Student: The target is a putative urease from a Nitrosopumilales archaeon, possibly just one domain of it. Its site mixes greasy side chains with charged ones and exposed strand backbone. How does a helical minibinder cover the greasy parts without stranding polar groups away from water?

Target sequence: MILINTFVKGDPDVPPITPKFEYDSSSEKIFLNGVNLIKDRLARNLRINLYETLMLYCAYIVSELRSGKTVASIQENANRILSPDKVMIGVPESIRKIVFDVIIDDRSKEIVTFEEPIPIVNYILIHKSEND

Starting binder: MTIKEQAEDSLMEMIKLFVEYYKDISAKEKRKVYRQLKKNIKKHERLLKYVKLSSVLQFMFKFYQVLFKEAAEEVAAMN

A model of the two together, with the target as the first chain:
Amino acid sequence: MILINTFVKGDPDVPPITPKFEYDSSSEKIFLNGVNLIKDRLARNLRINLYETLMLYCAYIVSELRSGKTVASIQENANRILSPDKVMIGVPESIRKIVFDVIIDDRSKEIVTFEEPIPIVNYILIHKSEND
Amino acid sequence: MTIKEQAEDSLMEMIKLFVEYYKDISAKEKRKVYRQLKKNIKKHERLLKYVKLSSVLQFMFKFYQVLFKEAAEEVAAMN
Repeated sequence: MILINTFVKGDPDVPPITPKFEYDSSSEKIFLNGVNLIKDRLARNLRINLYETLMLYCAYIVSELRSGKTVASIQENANRILSPDKVMIGVPESIRKIVFDVIIDDRSKEIVTFEEPIPIVNYILIHKSEND
Repeated sequence: MTIKEQAEDSLMEMIKLFVEYYKDISAKEKRKVYRQLKKNIKKHERLLKYVKLSSVLQFMFKFYQVLFKEAAEEVAAMN
């Protein structure tokens, strides 16, 4: 049984949201089929919305924790999950910081924090350092 | 089949219909799939009057409602 309480903070003019992802084995199967739809949309070069982004992040965190990855490792790789061109306009600004309070099987409690998981200006920084 | 099971099956059918909608198909076929999506979403809304699904499935339905609005705008712009 899995419970993820999230706190999603964007730019100051974007109201924060606190979605909850609670599921058992049967509802997990349905959820993962929904995640496969998201992946199919990405493979078709469609941009995903805020809800799809959060579902994808939740599925990623659970999969990584179950494989024995550390919270530190998950957090270090957060900005490699989605680039700005993969999401709809406004999504990066809506998710500047996300706190995931993760409970797996009522025993394991982890706090996973994504800081700037969709970096908006990375291509500008790369081009500025072209002499490297 | 319980109301909960019917509501869960409705979400699975929504996934299948959206997969079909995003295929490389004609405008006529997209409009046909859109009508099936509309019927399925209305059925799901009625089922939810009698059952509460897990919070992840509630969140997924919000996602499908957003995709459905986008599909409605796209279909309205056809022809």

Tutor: The starting binder uses two helices. Helix 1 lies along a target helix, past Ile30, Asn33 and Leu37. Helix 3 meets the target's strand from Lys20 to Tyr23 and its neighbors Phe31, Tyr51 and Met55. Every structure and outcome here is computed, so treat each as plausible but untested.

Student: Take Met12Glu. The binder's Met12 rests against target Ile30 and Asn33.

Tutor: That mutant ranks worse than the start, which remains the running best. Glutamate still touches Ile30 and hydrogen-bonds to Asn33, and binder Ser54 gains a bond to the target's Glu22 backbone. These bonds probably don't repay the cost of putting a charge beside isoleucine.

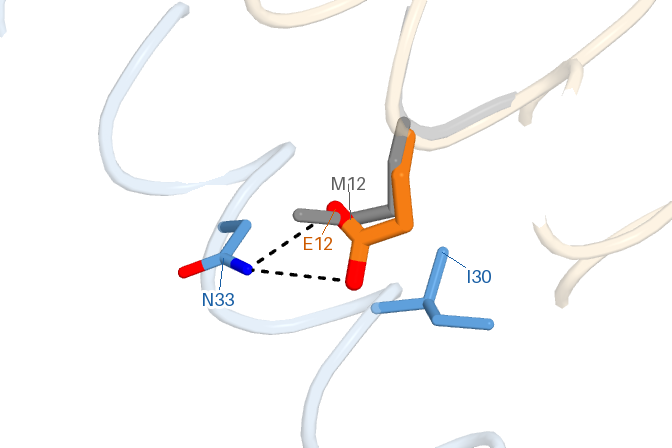
Met12Glu beside target Ile30 and Asn33, with the old side chain gray, the new one orange and target residues blue. Only one of the repeated predictions is pictured each time, with dashes for its possible hydrogen bonds; the discussion ignores those that don't recur across predictions.

Student: What about Met60Phe? This methionine lies among the target's Ile30, Phe31 and Met55.

Tutor: It is predicted to destabilize the complex greatly. The ring keeps Phe31 and Met55 and reaches target Gly34, but loses Ile30. Both residues are hydrophobic, so shape is the likely problem: a rigid ring cannot bend as methionine does.

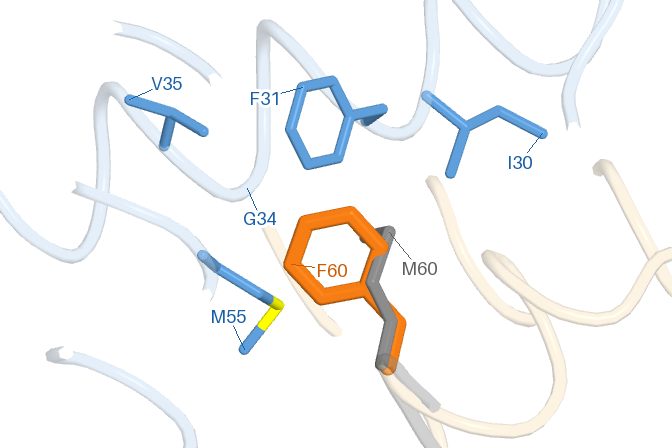
Met60Phe with target Ile30, Phe31, Gly34 and Met55.

Student: And Leu57Lys, where the leucine contacts target Ser27 and Ile30?

Tutor: It scores far below the running best. The model can no longer place the binder reliably, so there are no new contacts to read. Burying a charge against Ile30 is a plausible cause.

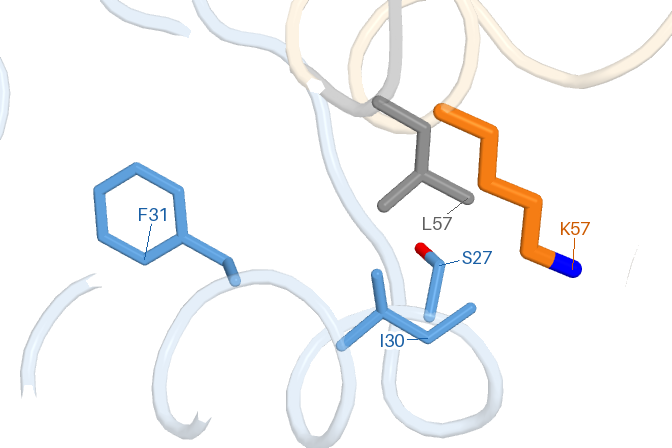
Leu57Lys with target Ser27, Ile30 and Phe31.

Student: The binder's Val19 only grazes target Leu37. What does Val19Phe do?

Tutor: This one is expected to enhance affinity, and it becomes the running best. The ring spreads over the target's Asn36, Leu37 and Asp40, although binder Phe63 gives up its contact with Leu37. Phenylalanine seems to cover surface that valine is too short to reach.

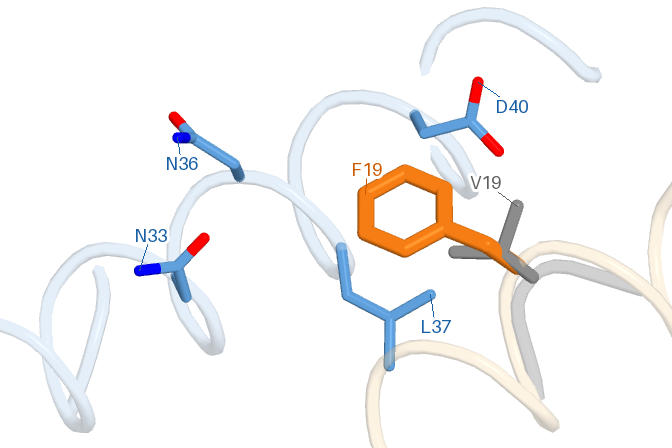
Val19Phe with target Asn33, Asn36, Leu37 and Asp40.

Student: With Phe19 carried forward, how does Met60Leu fare? The methionine again starts against target Ile30, Phe31 and Met55.

Tutor: The mutant ranks worse. Of those partners, leucine holds only Ile30. Elsewhere, binder Phe63 regains target Leu37 and binder Ser55 slips off target Lys20. Leucine has about methionine's volume, but its shorter, branched shape apparently cannot reach as deep.

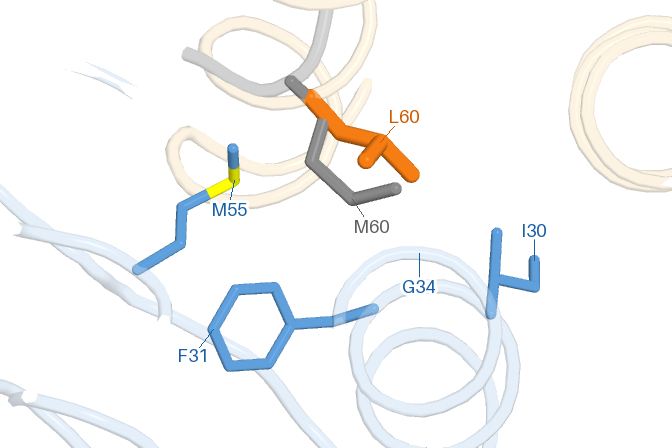
Met60Leu with target Ile30, Phe31, Gly34 and Met55.

Student: Consider Val56Met. The valine nestles against target Phe21, Glu22, Tyr23 and Phe31, and its backbone hydrogen-bonds to that of Glu22.

Tutor: The ranking is essentially unchanged, so valine stays. Methionine keeps the aromatic partners and trades side-chain contact with Glu22 for target Ser27, while binder Ser55 loses touch with target Lys20. There seems to be room for a longer hydrophobic chain, but no reward.

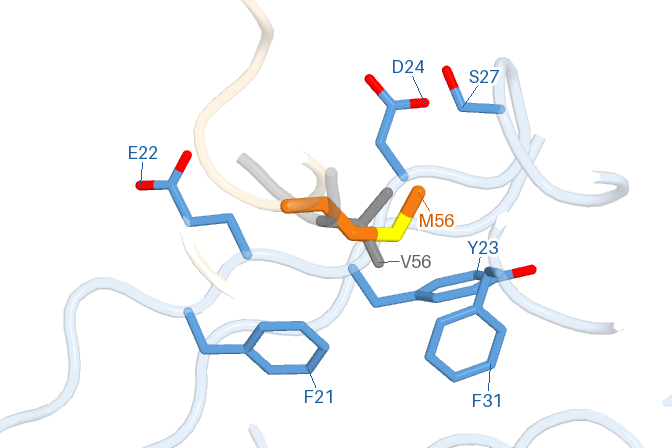
Val56Met with target Phe21, Glu22, Tyr23, Ser27 and Phe31.

Student: What of Val56Leu + Met60Ala? The valine sits in that aromatic cluster, and the methionine spans target Ile30, Phe31 and Met55.

Tutor: Together they are expected to hurt. Leu56 keeps the target's Phe21, Tyr23 and Phe31, while Ala60 reaches only target Met55. A gap left by alanine would fit the other results at position 60, but the two changes cannot be separated.

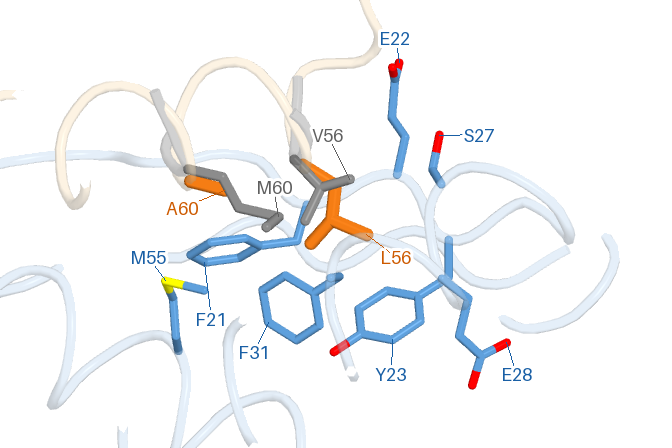
Val56Leu + Met60Ala with target Phe21, Tyr23, Phe31 and Met55.

Student: On helix 1, Phe18 leans on target Leu37. How about Phe18Leu?

Tutor: It ranks far worse. Leucine still touches Leu37, while binder Leu11 loses target Ile30 and binder Phe63 gains target Tyr51. Those shifts hardly explain so large a drop. The ring may help hold the binder's helices in position.

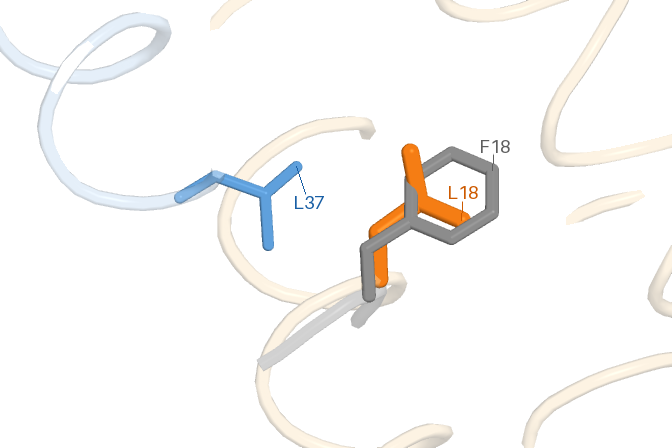
Phe18Leu beside target Leu37.

Student: Then Phe19Ser, replacing the ring that covers target Asn36, Leu37 and Asp40?

Tutor: The prediction is reduced affinity. Serine merely brushes the target's Leu37, Asp40 and Arg44. Helix 3 loosens too, with Ser55, Phe59 and Lys62 losing target Lys20, Leu54 and Tyr51, respectively. Both serine and valine trail phenylalanine, which suggests that this position needs reach and bulk.

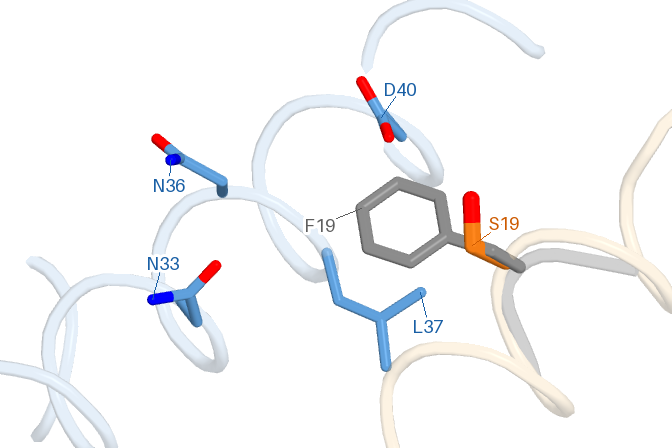
Phe19Ser with target Asn33, Asn36, Leu37 and Asp40.

Student: What happens with Leu57Phe? The leucine's partners are still target Ser27 and Ile30.

Tutor: A large destabilization is predicted. The ring touches the same residues, but binder Leu11 comes off Ile30, perhaps crowded out. Since lysine also fares badly, the position seems to need both nonpolar character and a compact shape.

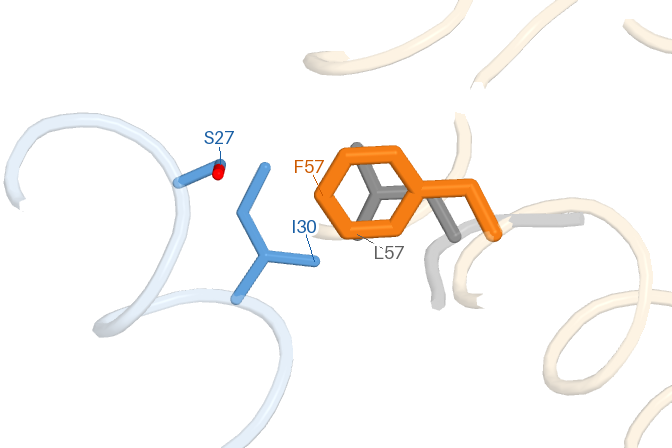
Leu57Phe with target Ser27 and Ile30.

Student: Binder Ser55 touches target Lys20 and hydrogen-bonds to the backbone of Lys20 and Glu22. What does Ser55Glu bring?

Tutor: It scores below the running best. Glutamate stays against Lys20, and binder Tyr22 picks up target Leu37, but the bonds to the strand disappear. A short hydroxyl probably suits that backbone better than a long acid, even with a lysine nearby.

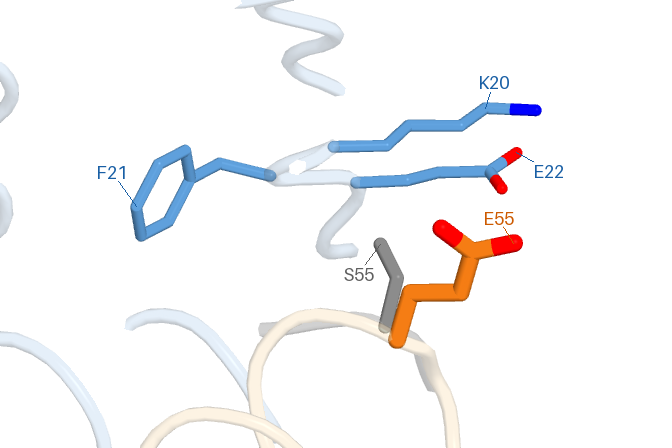
Ser55Glu with target Lys20, Phe21 and Glu22.

Student: How about Ile15Val + Phe59Gln? The isoleucine meets target Asn33 and Gly34, and the phenylalanine sits among target Pro19, Phe21, Tyr51, Leu54 and Met55.

Tutor: This pair ranks far worse, and no trustworthy binding arrangement emerges. I suspect the exchange of a ring for a polar amide in a hydrophobic pocket, though shortening Ile15 may contribute.

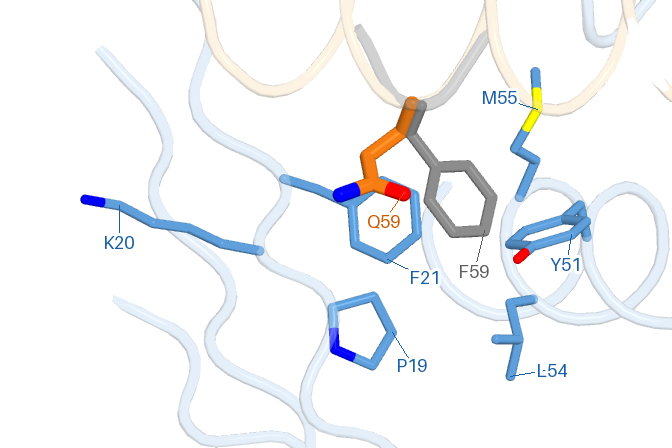
Phe59Gln with target Pro19, Phe21, Tyr51, Leu54 and Met55.

Student: And Glu8Gln, where the glutamate lies against target Ile30?

Tutor: It scores about level with the running best and is not kept. Glutamine makes the same contact, which presumably depends on the carbon stem they share more than on charge.

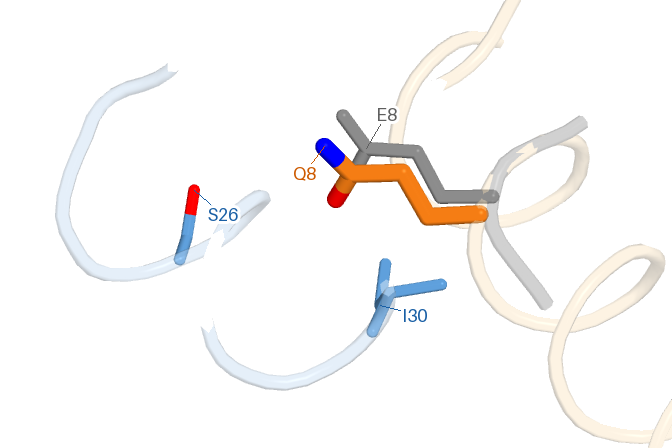
Glu8Gln with target Ser26 and Ile30.

Student: Consider Met14Ile + Tyr64Ser. The methionine has no consistent contact with the target, and the tyrosine only skims target Gly34 and Leu37.

Tutor: The pair is predicted to stabilize the complex, so both enter the running best. Neither new residue engages the target steadily, but binder Ile15 now reaches Leu37. Removing the bulky tyrosine might let helix 1 settle closer, or isoleucine might alter the binder's own packing. Neither change can claim the credit alone.

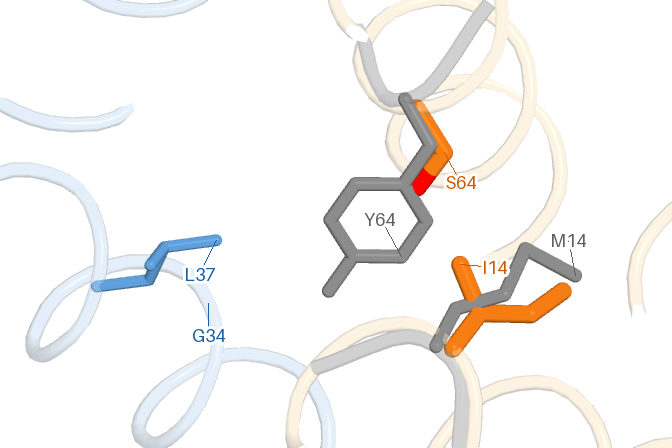
Met14Ile + Tyr64Ser with target Gly34 and Leu37.

Student: What about Ser55Trp + Val56Asn? The serine bonds to the target's strand backbone, and the valine contacts target Phe21, Glu22, Tyr23 and Phe31.

Tutor: Expect a steep fall in affinity. Tryptophan lies against target Pro19, Lys20 and Phe21 without serine's hydrogen bonds, and asparagine retains only Phe21 and Phe31. Either the lost bonds or an amide among aromatic rings could be responsible, or both.

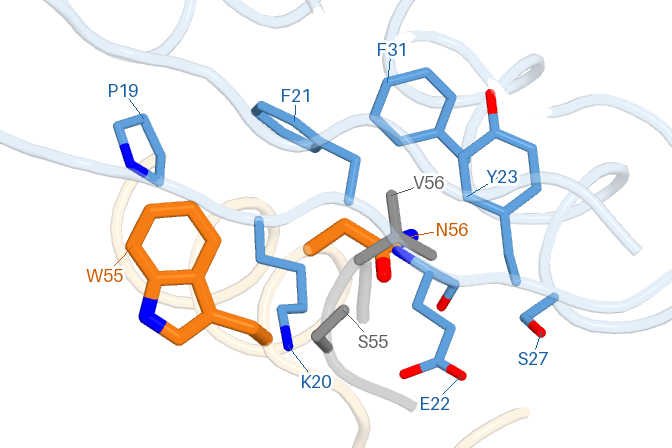
Ser55Trp + Val56Asn with target Pro19, Lys20, Phe21, Glu22, Tyr23 and Phe31.

Student: In the running best, Phe63 touches target Ile38, Glu52 and Met55. How does Phe63Asn do?

Tutor: It ranks better and takes over as the running best. Asparagine hydrogen-bonds to target Asn49 and sits against Tyr51 and Glu52, although binder Leu67 loses target Arg41. This corner is partly polar, so a small amide with a bonding partner probably suits it better than a ring beside a carboxylate.

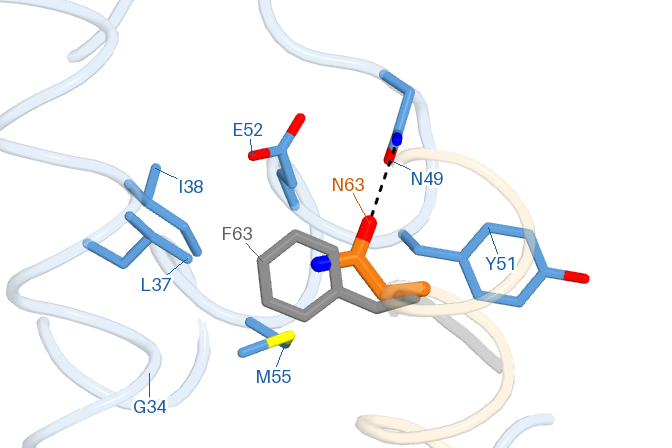
Phe63Asn with target Ile38, Asn49, Tyr51, Glu52 and Met55.

Student: And Lys62Ala? The lysine rests on target Tyr51.

Tutor: It makes no appreciable difference to the ranking, so lysine stays. Alanine still touches Tyr51, suggesting that the lysine's charged tip adds little.

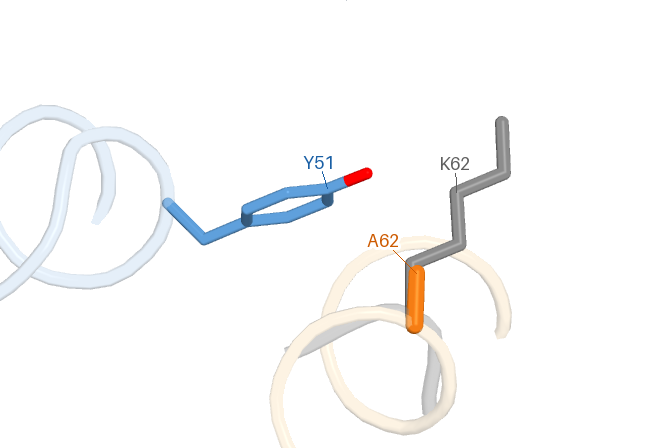
Lys62Ala beside target Tyr51.

Student: Which design comes out best overall?

Tutor: The one carrying Met14Ile + Val19Phe + Phe63Asn + Tyr64Ser. It ranks far better than the start, and its interface is predicted with confidence.

Final binder: MTIKEQAEDSLMEIIKLFFEYYKDISAKEKRKVYRQLKKNIKKHERLLKYVKLSSVLQFMFKNSQVLFKEAAEEVAAMN

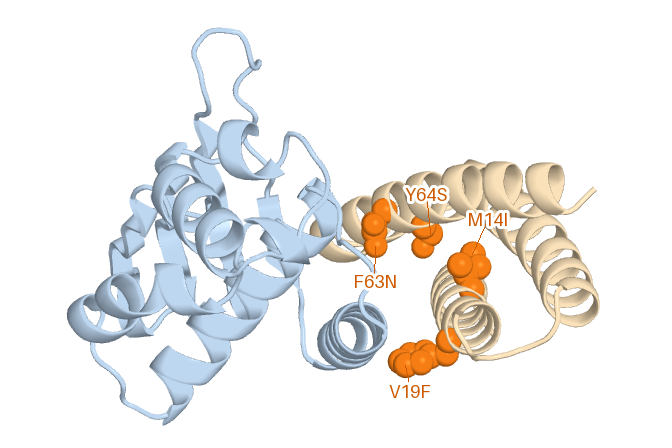
The final complex, with the target pale blue, the binder pale orange and the side chains that differ from the start as orange spheres.

Student: So what does this target want from a binder?

Tutor: The predictions favor a closely fitted hydrophobic center. On binder helix 3, that means compact Leu57 against target Ile30, flexible Met60 reaching target Phe31 and Met55, and valine or methionine at 56. Phe59 in its pocket probably belongs here too, though it changes only as part of a pair. On helix 1, they favor phenylalanines at 18 and 19 over target Leu37, and methionine over glutamate at 12.

Polar groups are favored where they fit a partner: binder Ser55 at the target's strand backbone and binder Asn63 at target Asn49. Binder Tyr22 also bonds to target Arg41 and the Arg44 backbone, but is never varied. Ile14 and Ser64 are supported only together, while charge seems dispensable at 8 and 62.

The predictions argue against charges at binder positions 12 and 57, rings at 57 and 60, shorter side chains at 18, 19 and 60, and replacements at 55 that give up the hydrogen bonds to the strand.